Side-chain swaps in a nanobody directed at a Devosia plasmid stabilization protein

The target is a plasmid stabilization protein from an unclassified Devosia, possibly a single domain of it, with this sequence: MRWSREATKNLVELEAFLARNRPPAAARAAQIILEGVRQLRTFPASGRPADDTIDGTRDLIVPFGDGGYDIRYVLIDDDVVINAIRHTRQAGF

The starting nanobody, numbered sequentially along its chain rather than by an antibody scheme, is: QVQLVESGGGLVQVGGSLRLSCVVSGSESDLIDIGWYRQAPGKRREMVADIIGASLIDYAGSVKGRFTISRDNAKKTSYLQMNNVKPEDTGVYYCRLNYDGSYWGQGTQVTVSS

Predicted starting complex, target first:
């Protein structure tokens, strides 16, 4: 499993935002994201193919409250490369 | 250029402890995405412990509760504290800084003796 620089920046910014605005939620959100990462280590193909690409990009949605997090990744020779992490939006996702 | 140098490997008895260090040079940024991997003879390199983002830490199931990863960004150093070591912990330990294609150290040998 590898992380792009963009995915790492996404996660740092998300953690910082939650810590500033919703500190109790930050710890829970971090744990939920880590559970999604662990799922991808065990089941690399468990995310769904991204609707907007044909390059093998996949999305794993990790629910949290009324929304959740999207872990966007690709598989390269059975290795997971995480390209982005973002908070989901109910519309326009 | 980014360079990673592991140290602190050696011979350790079963149930003992060892602390590995990884010094990173040539990087201006914090060690946000640094981890430890190991390779035993005849096996694939596997993740041991990985710091992800600001605060996420993931451990391999085989080391959870026994090993602790940490970092000191002021010293540009990551540590792997290995406690209650087992024979299966024997191998070459590598640190990795993960930025699109990863930077690796040359490794440090850990040998667990009975």
């Amino acid at each position: 499993m590898r992380w792009s620089r963009e995915a790492t920046k996404n996660l740092v910014e998300l953690e910082a935002f939650l810590a500033r605005n919703r500190p109790p939620a930050a710890a829970r959100a971090a744990q939920i994201i880590l559970e999604g990462v662990r799922q991808l280590r065990t089941f690399p193909a468990s995310g769904r193919p991204a609707d907007d690409t044909i390059d093998g990009t996949r999305d794993l949605i990790v629910p949290f409250g009324d929304g959740g997090y999207d872990i966007r990744y690709v598989l390269i020779d059975d290795d997971v490369v995480i390209n982005a992490i973002r908070h989901t939006r109910q519309a326009g996702f | 250029q980014v360079q990673l140098v592991e140290s602190g490997g050696g011979l350790v008895q079963v149930g003992g402890s060892l602390r590995l260090s990884c010094v990173v040079s040539g990087s201006e940024s914090d060690l946000i995405d640094i981890g430890w991997y190991r390779q035993a003879p005849g096996k694939r390199r596997e993740m041991v412990a990985d710091i992800i983002g600001a605060s996420l830490i993931d451990y391999a199931g085989s080391v959870k509760g026994r090993f602790t990863i940490s970092r000191d960004n002021a010293k540009k150093t990551s540590y792997l504290q290995m406690n209650n070591v087992k024979p299966e912990d024997t191998g070459v330990y590598y640190c990795r800084l993960n930025y699109d294609g990863s930077y690796w150290g040359q490794g440090t040998q850990v040998t667990v003796s009975s």

Every structure and outcome described here comes from computation, and no affinity has been measured.

The first trial makes the swap p.Ser55Val in CDR2 of the binder, and predicted binding is reduced. In the starting design, Ser55 hydrogen-bonds to the target's Glu15 through both its backbone and its side chain. Valine has no hydroxyl to offer a carboxylate, so the loss of that bond is a plausible cause. The variant cannot be placed on the target with confidence, however, and its contacts are unknown. The starting design remains the running best.

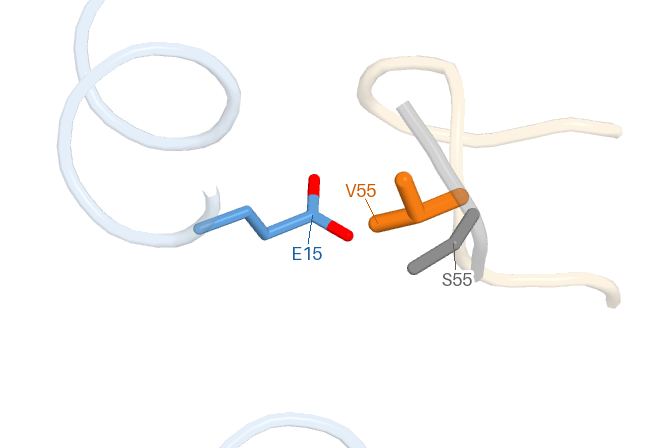
The swap p.Ser55Val beside the target's Glu15, with the variant laid onto the earlier design's pose, the old side chain in gray, the new one in orange and the target residue in blue. Here and below, any dashes link polar atoms that lie close in one sampled model; the discussion ignores those that don't recur across predictions.

Trial 2 introduces p.Ile34Val in CDR1 and leaves predicted binding essentially unchanged. Neither side chain makes a lasting contact with the target. The swap removes one carbon while keeping a branched, hydrophobic residue, a modest change that this position appears to tolerate. It is not carried forward.

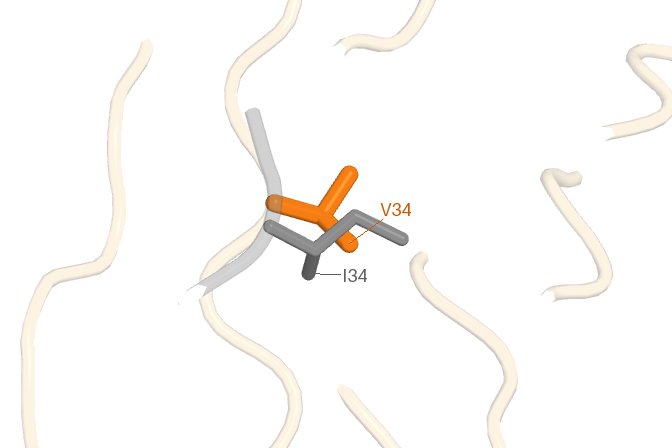
Close-up of p.Ile34Val, with no target residue near enough to be drawn.

In trial 3, p.Ile32Tyr, also in CDR1, is predicted to boost binding. Isoleucine rests against the target's Thr8, whereas tyrosine keeps that contact and reaches Val12, one turn further along the same helix. The longer, flat side chain probably helps by covering more of the helix's nonpolar surface. This variant becomes the running best.

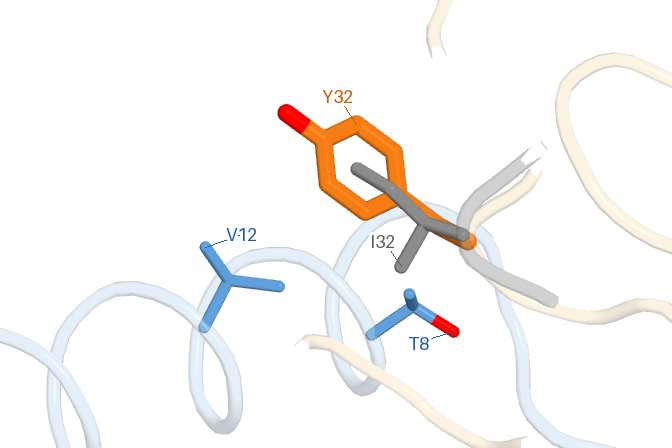
The swap p.Ile32Tyr with the target's Thr8 and Val12.

Trial 4 tests p.Ser55Asn, and predicted binding is weaker. The backbone hydrogen bond to the target's Glu15 survives, but the side-chain bond is gone. Asparagine can donate hydrogen bonds, yet its amide lies further from the backbone than the serine hydroxyl does. Polarity alone therefore seems insufficient here, and the donor may need to sit at just the right distance. Ser55 is retained.

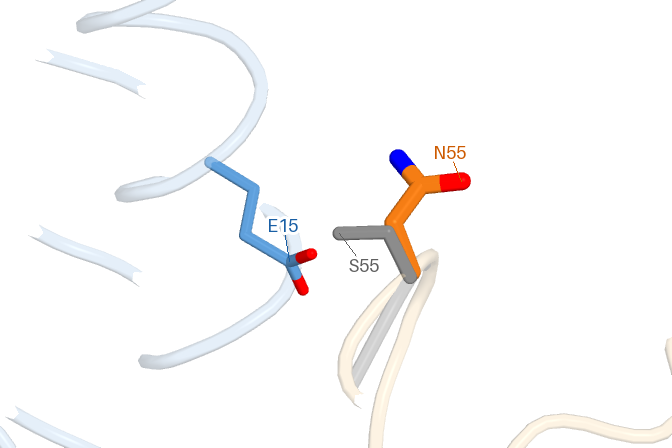
The swap p.Ser55Asn next to the target's Glu15.

The swap in trial 5, p.Ala54Leu in CDR2, is expected to enhance affinity. Alanine contributes a backbone hydrogen bond to the target's Glu15. Leucine preserves it and also lies across Val12, Glu15 and Ala16 of the target. The gain plausibly comes from burying more hydrophobic surface without disturbing the existing bond, and even a glutamate offers nonpolar carbons for such packing. Leu54 joins Tyr32 in the running best.

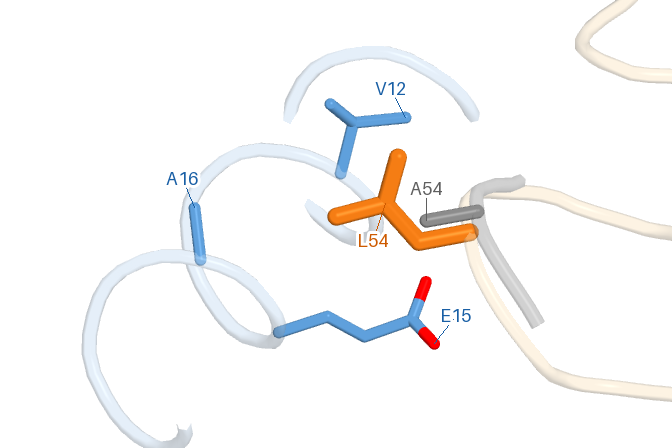
The swap p.Ala54Leu against the target's Val12, Glu15 and Ala16.

Trial 6 applies p.Ser55Val to this newer background, where it is predicted to diminish binding sharply. This time the contacts can be examined. Valine keeps the backbone bond to the target's Glu15 and leans against that residue, while the binder's Leu56 gains a backbone bond to it, but the hydroxyl's bond is lost. Valine and asparagine share this loss, which suggests that the serine hydroxyl is worth more than the contacts that replace it. The swap is discarded.

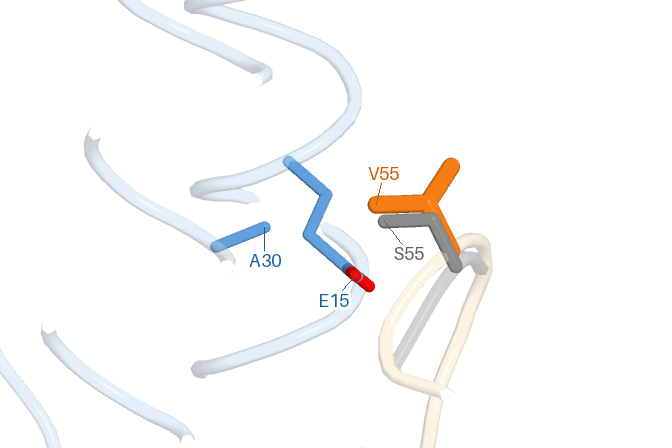
The swap p.Ser55Val with the target's Glu15 and Ala30.

With p.Ser102Ile in CDR3, the subject of trial 7, predicted binding is improved. Serine has no persistent partner, whereas isoleucine settles against Arg2 in the target's N-terminal loop. Arginine's charged tip sits on a long aliphatic stem, which can suit a hydrophobic neighbor. The new contact apparently outweighs the accompanying loss of a salt bridge between the binder's Asp100 and the target's Arg5. Ile102 is carried into the running best.

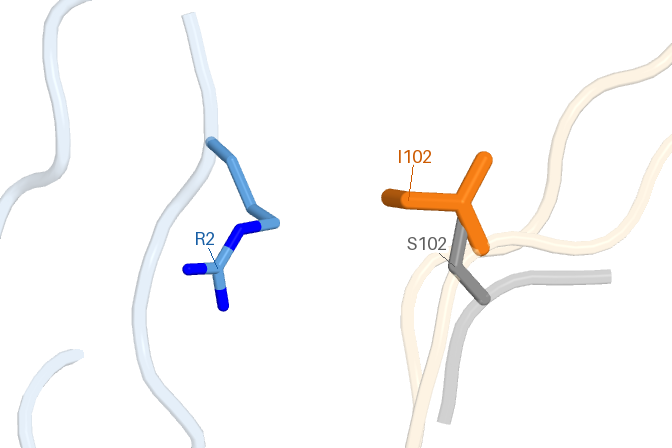
The swap p.Ser102Ile beside the target's Arg2.

Trial 8 makes p.Asp58Glu in CDR2, and predicted binding is much weaker. Aspartate forms salt bridges with the target's Arg38 and Arg41 and sits against Leu34 and Arg38. Glutamate carries the same charge but engages only Arg41. CDR3 changes too: the binder's Tyr99 gains a backbone hydrogen bond to the target's Arg5, but Arg96 loses its bond to the target's Met1 backbone, and Asn98 and Ile102 leave Arg2. The extra methylene may misplace the carboxylate and shift the whole binder. Asp58 stays.

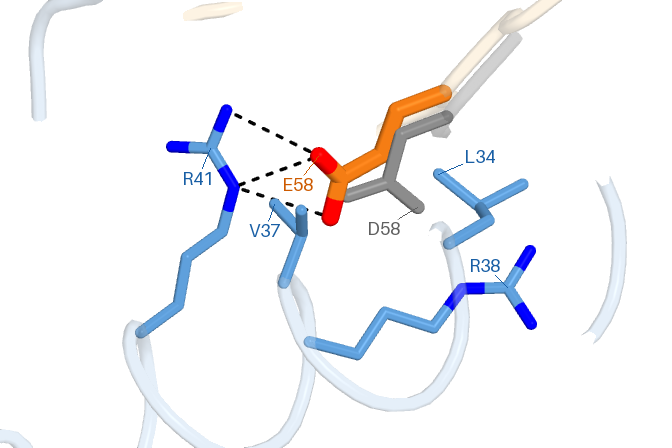
The swap p.Asp58Glu among the target's Leu34, Val37, Arg38 and Arg41.

In trial 9, p.Leu54Ala restores the original residue and is expected to reduce affinity greatly. Alanine still touches the target's Glu15 and bonds to it through the backbone, but cannot reach Val12 or Ala16. Elsewhere, the binder's Leu56, Asp58 and Asn98 lose their packing with the target's Leu34, Arg38 and Arg2, respectively. The reversal agrees with trial 5 and suggests that leucine also steadies the wider interface, so Leu54 is kept.

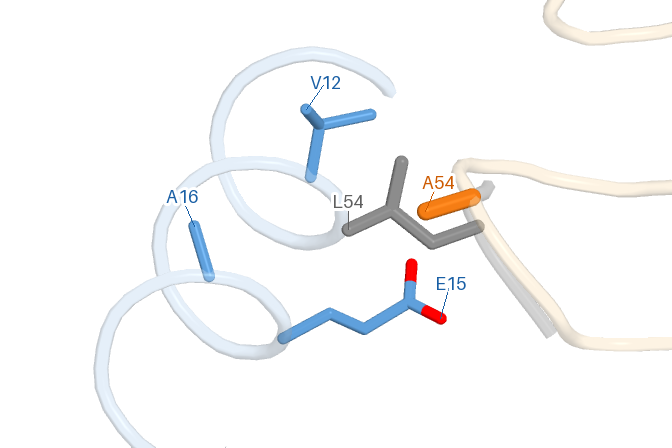
The swap p.Leu54Ala with the target's Val12, Glu15 and Ala16.

Trial 10 combines p.Ile57Thr in CDR2 with p.Tyr99Ser in CDR3, and predicted binding is reduced. Position 57 only grazes the target's Leu34 and Arg38 with either side chain. At position 99, tyrosine's packing against the target's Arg5 gives way to a backbone hydrogen bond. The binder's Arg96 also loses its bond to the target's Met1, and Asn98 and Ile102 come away from Arg2. A loosened CDR3 could explain the result, although the two swaps cannot be judged separately. Neither is kept.

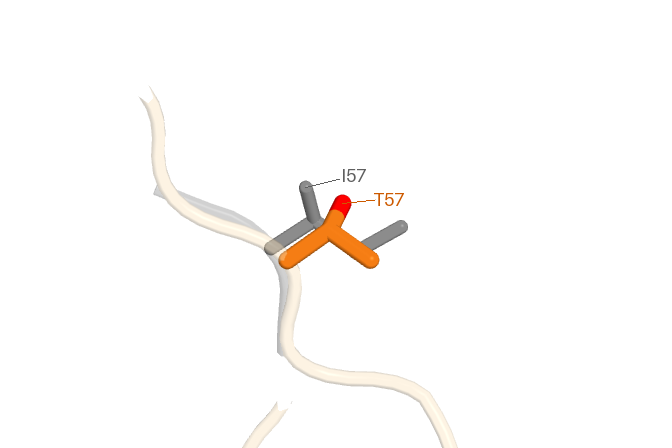
Close-up of p.Ile57Thr, one of the paired swaps, with no target residue within drawing range.

Trial 11 introduces p.Leu56His in CDR2, for which predicted binding drops steeply. Leucine nestles among the target's Leu11, Ala30, Ile33 and Leu34, a hydrophobic patch spanning two helices. No reliable binding arrangement emerges for the histidine variant. A rigid, polar ring would probably fit this patch poorly and bury its nitrogens without partners. The running best keeps Leu56.

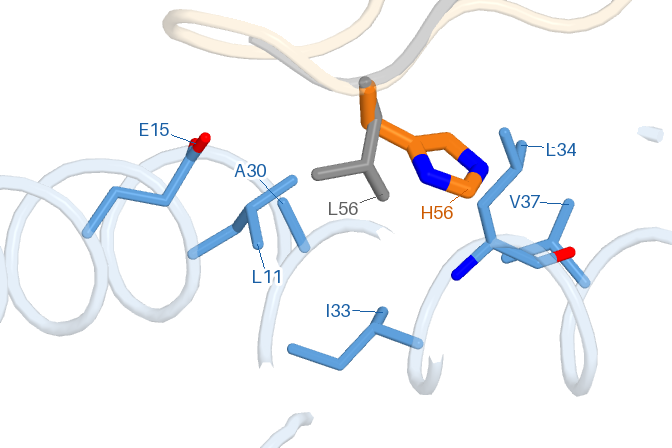
The swap p.Leu56His, laid onto the earlier design's pose, with the target's Leu11, Glu15, Ala30, Ile33, Leu34 and Val37.

The swap of trial 12, p.Leu54Lys, is predicted to diminish binding severely. Lysine might in principle pair with the target's Glu15, but the variant's placement is too uncertain to show any such interaction. Leucine covers the target's Val12 and Ala16 as well as Glu15, and a flexible, charged chain is likely a poor substitute there. Taken with the alanine results, this suggests that position 54 needs both bulk and hydrophobicity. Leucine remains.

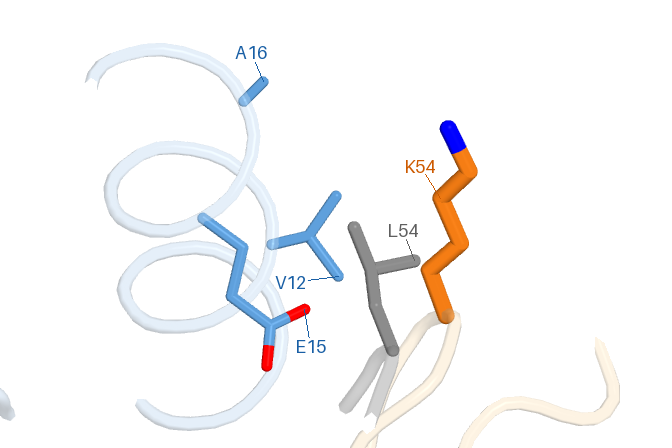
The swap p.Leu54Lys near the target's Val12, Glu15 and Ala16.

Trial 13 pairs p.Asp50Asn with p.Ile57Thr, both in CDR2, and predicted binding is about the same. Asparagine gives up the salt bridge that Asp50 makes with the target's Arg41, while position 57 stays at the fringe. The binder's Asp30 gains a salt bridge with the target's Arg5, and Asn98 loses contact with Arg2. The Asp50 bridge may be dispensable, or the gains and losses may cancel. The tolerance of Thr57 here hints that Ser99 was the costlier swap in trial 10, without proving it. The running best is unchanged.

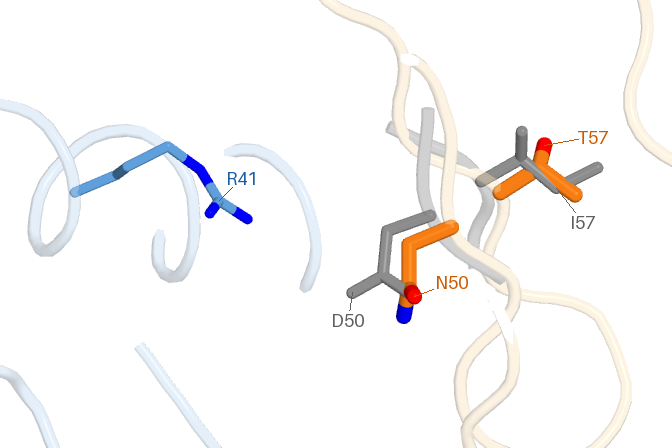
The swaps p.Asp50Asn and p.Ile57Thr with the target's Arg41.

For trial 14, which brings together p.Gly53Lys and p.Leu56Gln in CDR2, predicted binding is far weaker. The variant has no dependable modelled position on the target. Gly53 lies just within reach of the target's Leu11, Val12 and Glu15, where lysine may be too large, and glutamine puts a polar amide where Leu56 meets the hydrophobic patch. Either could be responsible, although the histidine result already suggests that position 56 resists polar residues. Both swaps are dropped.

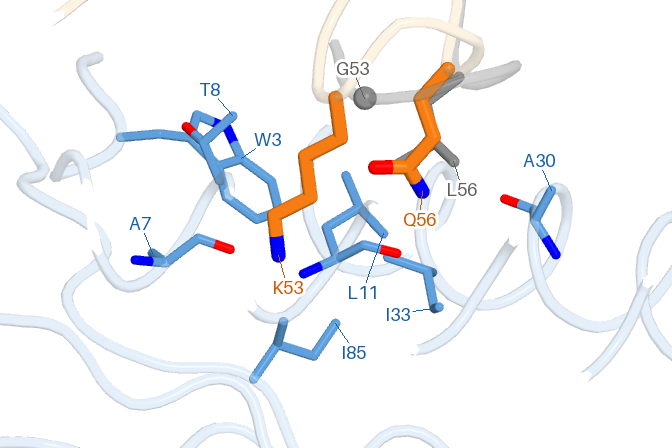
The swaps p.Gly53Lys and p.Leu56Gln, laid onto the earlier design's pose, with target residues including Trp3, Thr8, Leu11, Ala30 and Ile33.

Trial 15 makes p.Asp30Lys and p.Asp33Asn in CDR1, and predicted binding is stronger. Position 30 has no stable contact before or after. The binder's Asp33 merely brushes the target's Trp3, whereas Asn33 hydrogen-bonds to Thr8. The binder's Asn98 also gains contact with the target's Trp3, while Ile52 loses contact with Leu11. The new hydrogen bond is an attractive explanation, since an amide can donate as well as accept, but the swaps also change the loop's charge and neither is tested alone. Both enter the running best.

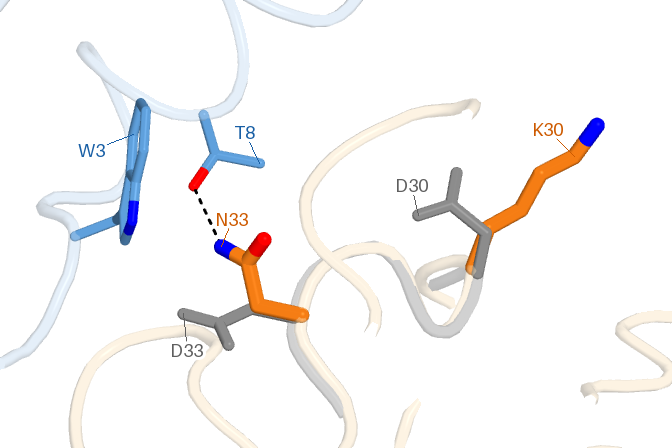
The swaps p.Asp30Lys and p.Asp33Asn with the target's Trp3 and Thr8.

In trial 16, p.Tyr32Pro is expected to reduce affinity. Proline still touches the target's Thr8 but falls short of Val12, and the binder's Leu54 loses its packing with Glu15 and Ala16. New contacts of the binder's Asn33, Ile52 and Leu56 with the target's Trp3, Val37 and Glu15, respectively, do not compensate. As with isoleucine, the shorter reach is a likely cause, and proline may also constrain the loop. Tyr32 is retained.

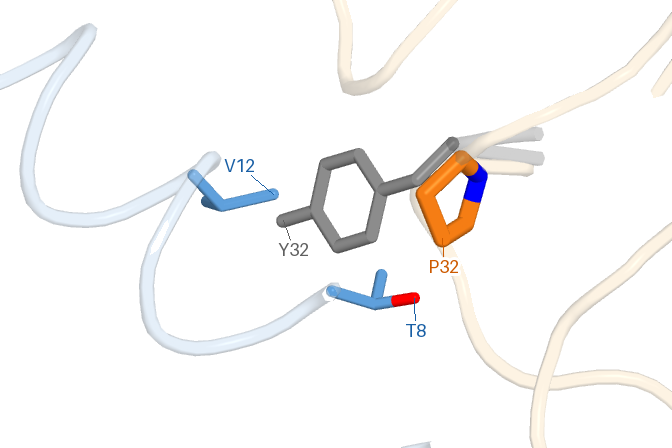
The swap p.Tyr32Pro with the target's Thr8 and Val12.

The overall best design is that of trial 15, carrying p.Asp30Lys, p.Ile32Tyr, p.Asp33Asn, p.Ala54Leu and p.Ser102Ile. Its interface is modelled with confidence, and its predicted binding is much stronger than that of the starting nanobody. Its sequence is: QVQLVESGGGLVQVGGSLRLSCVVSGSESKLYNIGWYRQAPGKRREMVADIIGLSLIDYAGSVKGRFTISRDNAKKTSYLQMNNVKPEDTGVYYCRLNYDGIYWGQGTQVTVSS

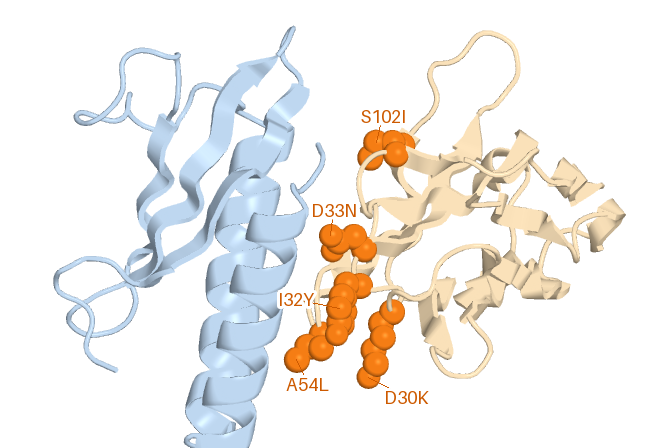
The whole final complex, with the target in pale blue, the binder in pale orange and the side chains that differ from the start as orange spheres.

Against this target, the predictions favor nonpolar coverage of the helices combined with precisely placed polar groups. In the binder, this means a long aromatic side chain such as tyrosine at position 32 to span the target's Thr8 and Val12, leucine at 54 over Val12, Glu15 and Ala16, and leucine at 56 against Ala30, Ile33 and Leu34. Position 55 favors serine, whose hydroxyl meets the target's Glu15, and position 58 favors aspartate, which reaches both Arg38 and Arg41. At the target's N-terminus, a hydrophobic residue at binder position 102 suits Arg2, alongside the modelled contacts of Arg96 with Met1, Asn98 with Arg2 and Trp3, and Asp100 with Arg5. The binder's Asn33, bonded to the target's Thr8, is favored together with Lys30, though their separate contributions are unknown.

The predictions argue against shortening the side chain at binder position 32 or 54, placing polar or charged residues at 54 or 56, replacing Ser55 with valine or asparagine, and lengthening Asp58. At positions 55 and 58, even a swap that preserves polarity or charge is predicted to weaken binding, so reach appears to matter as much as chemical class.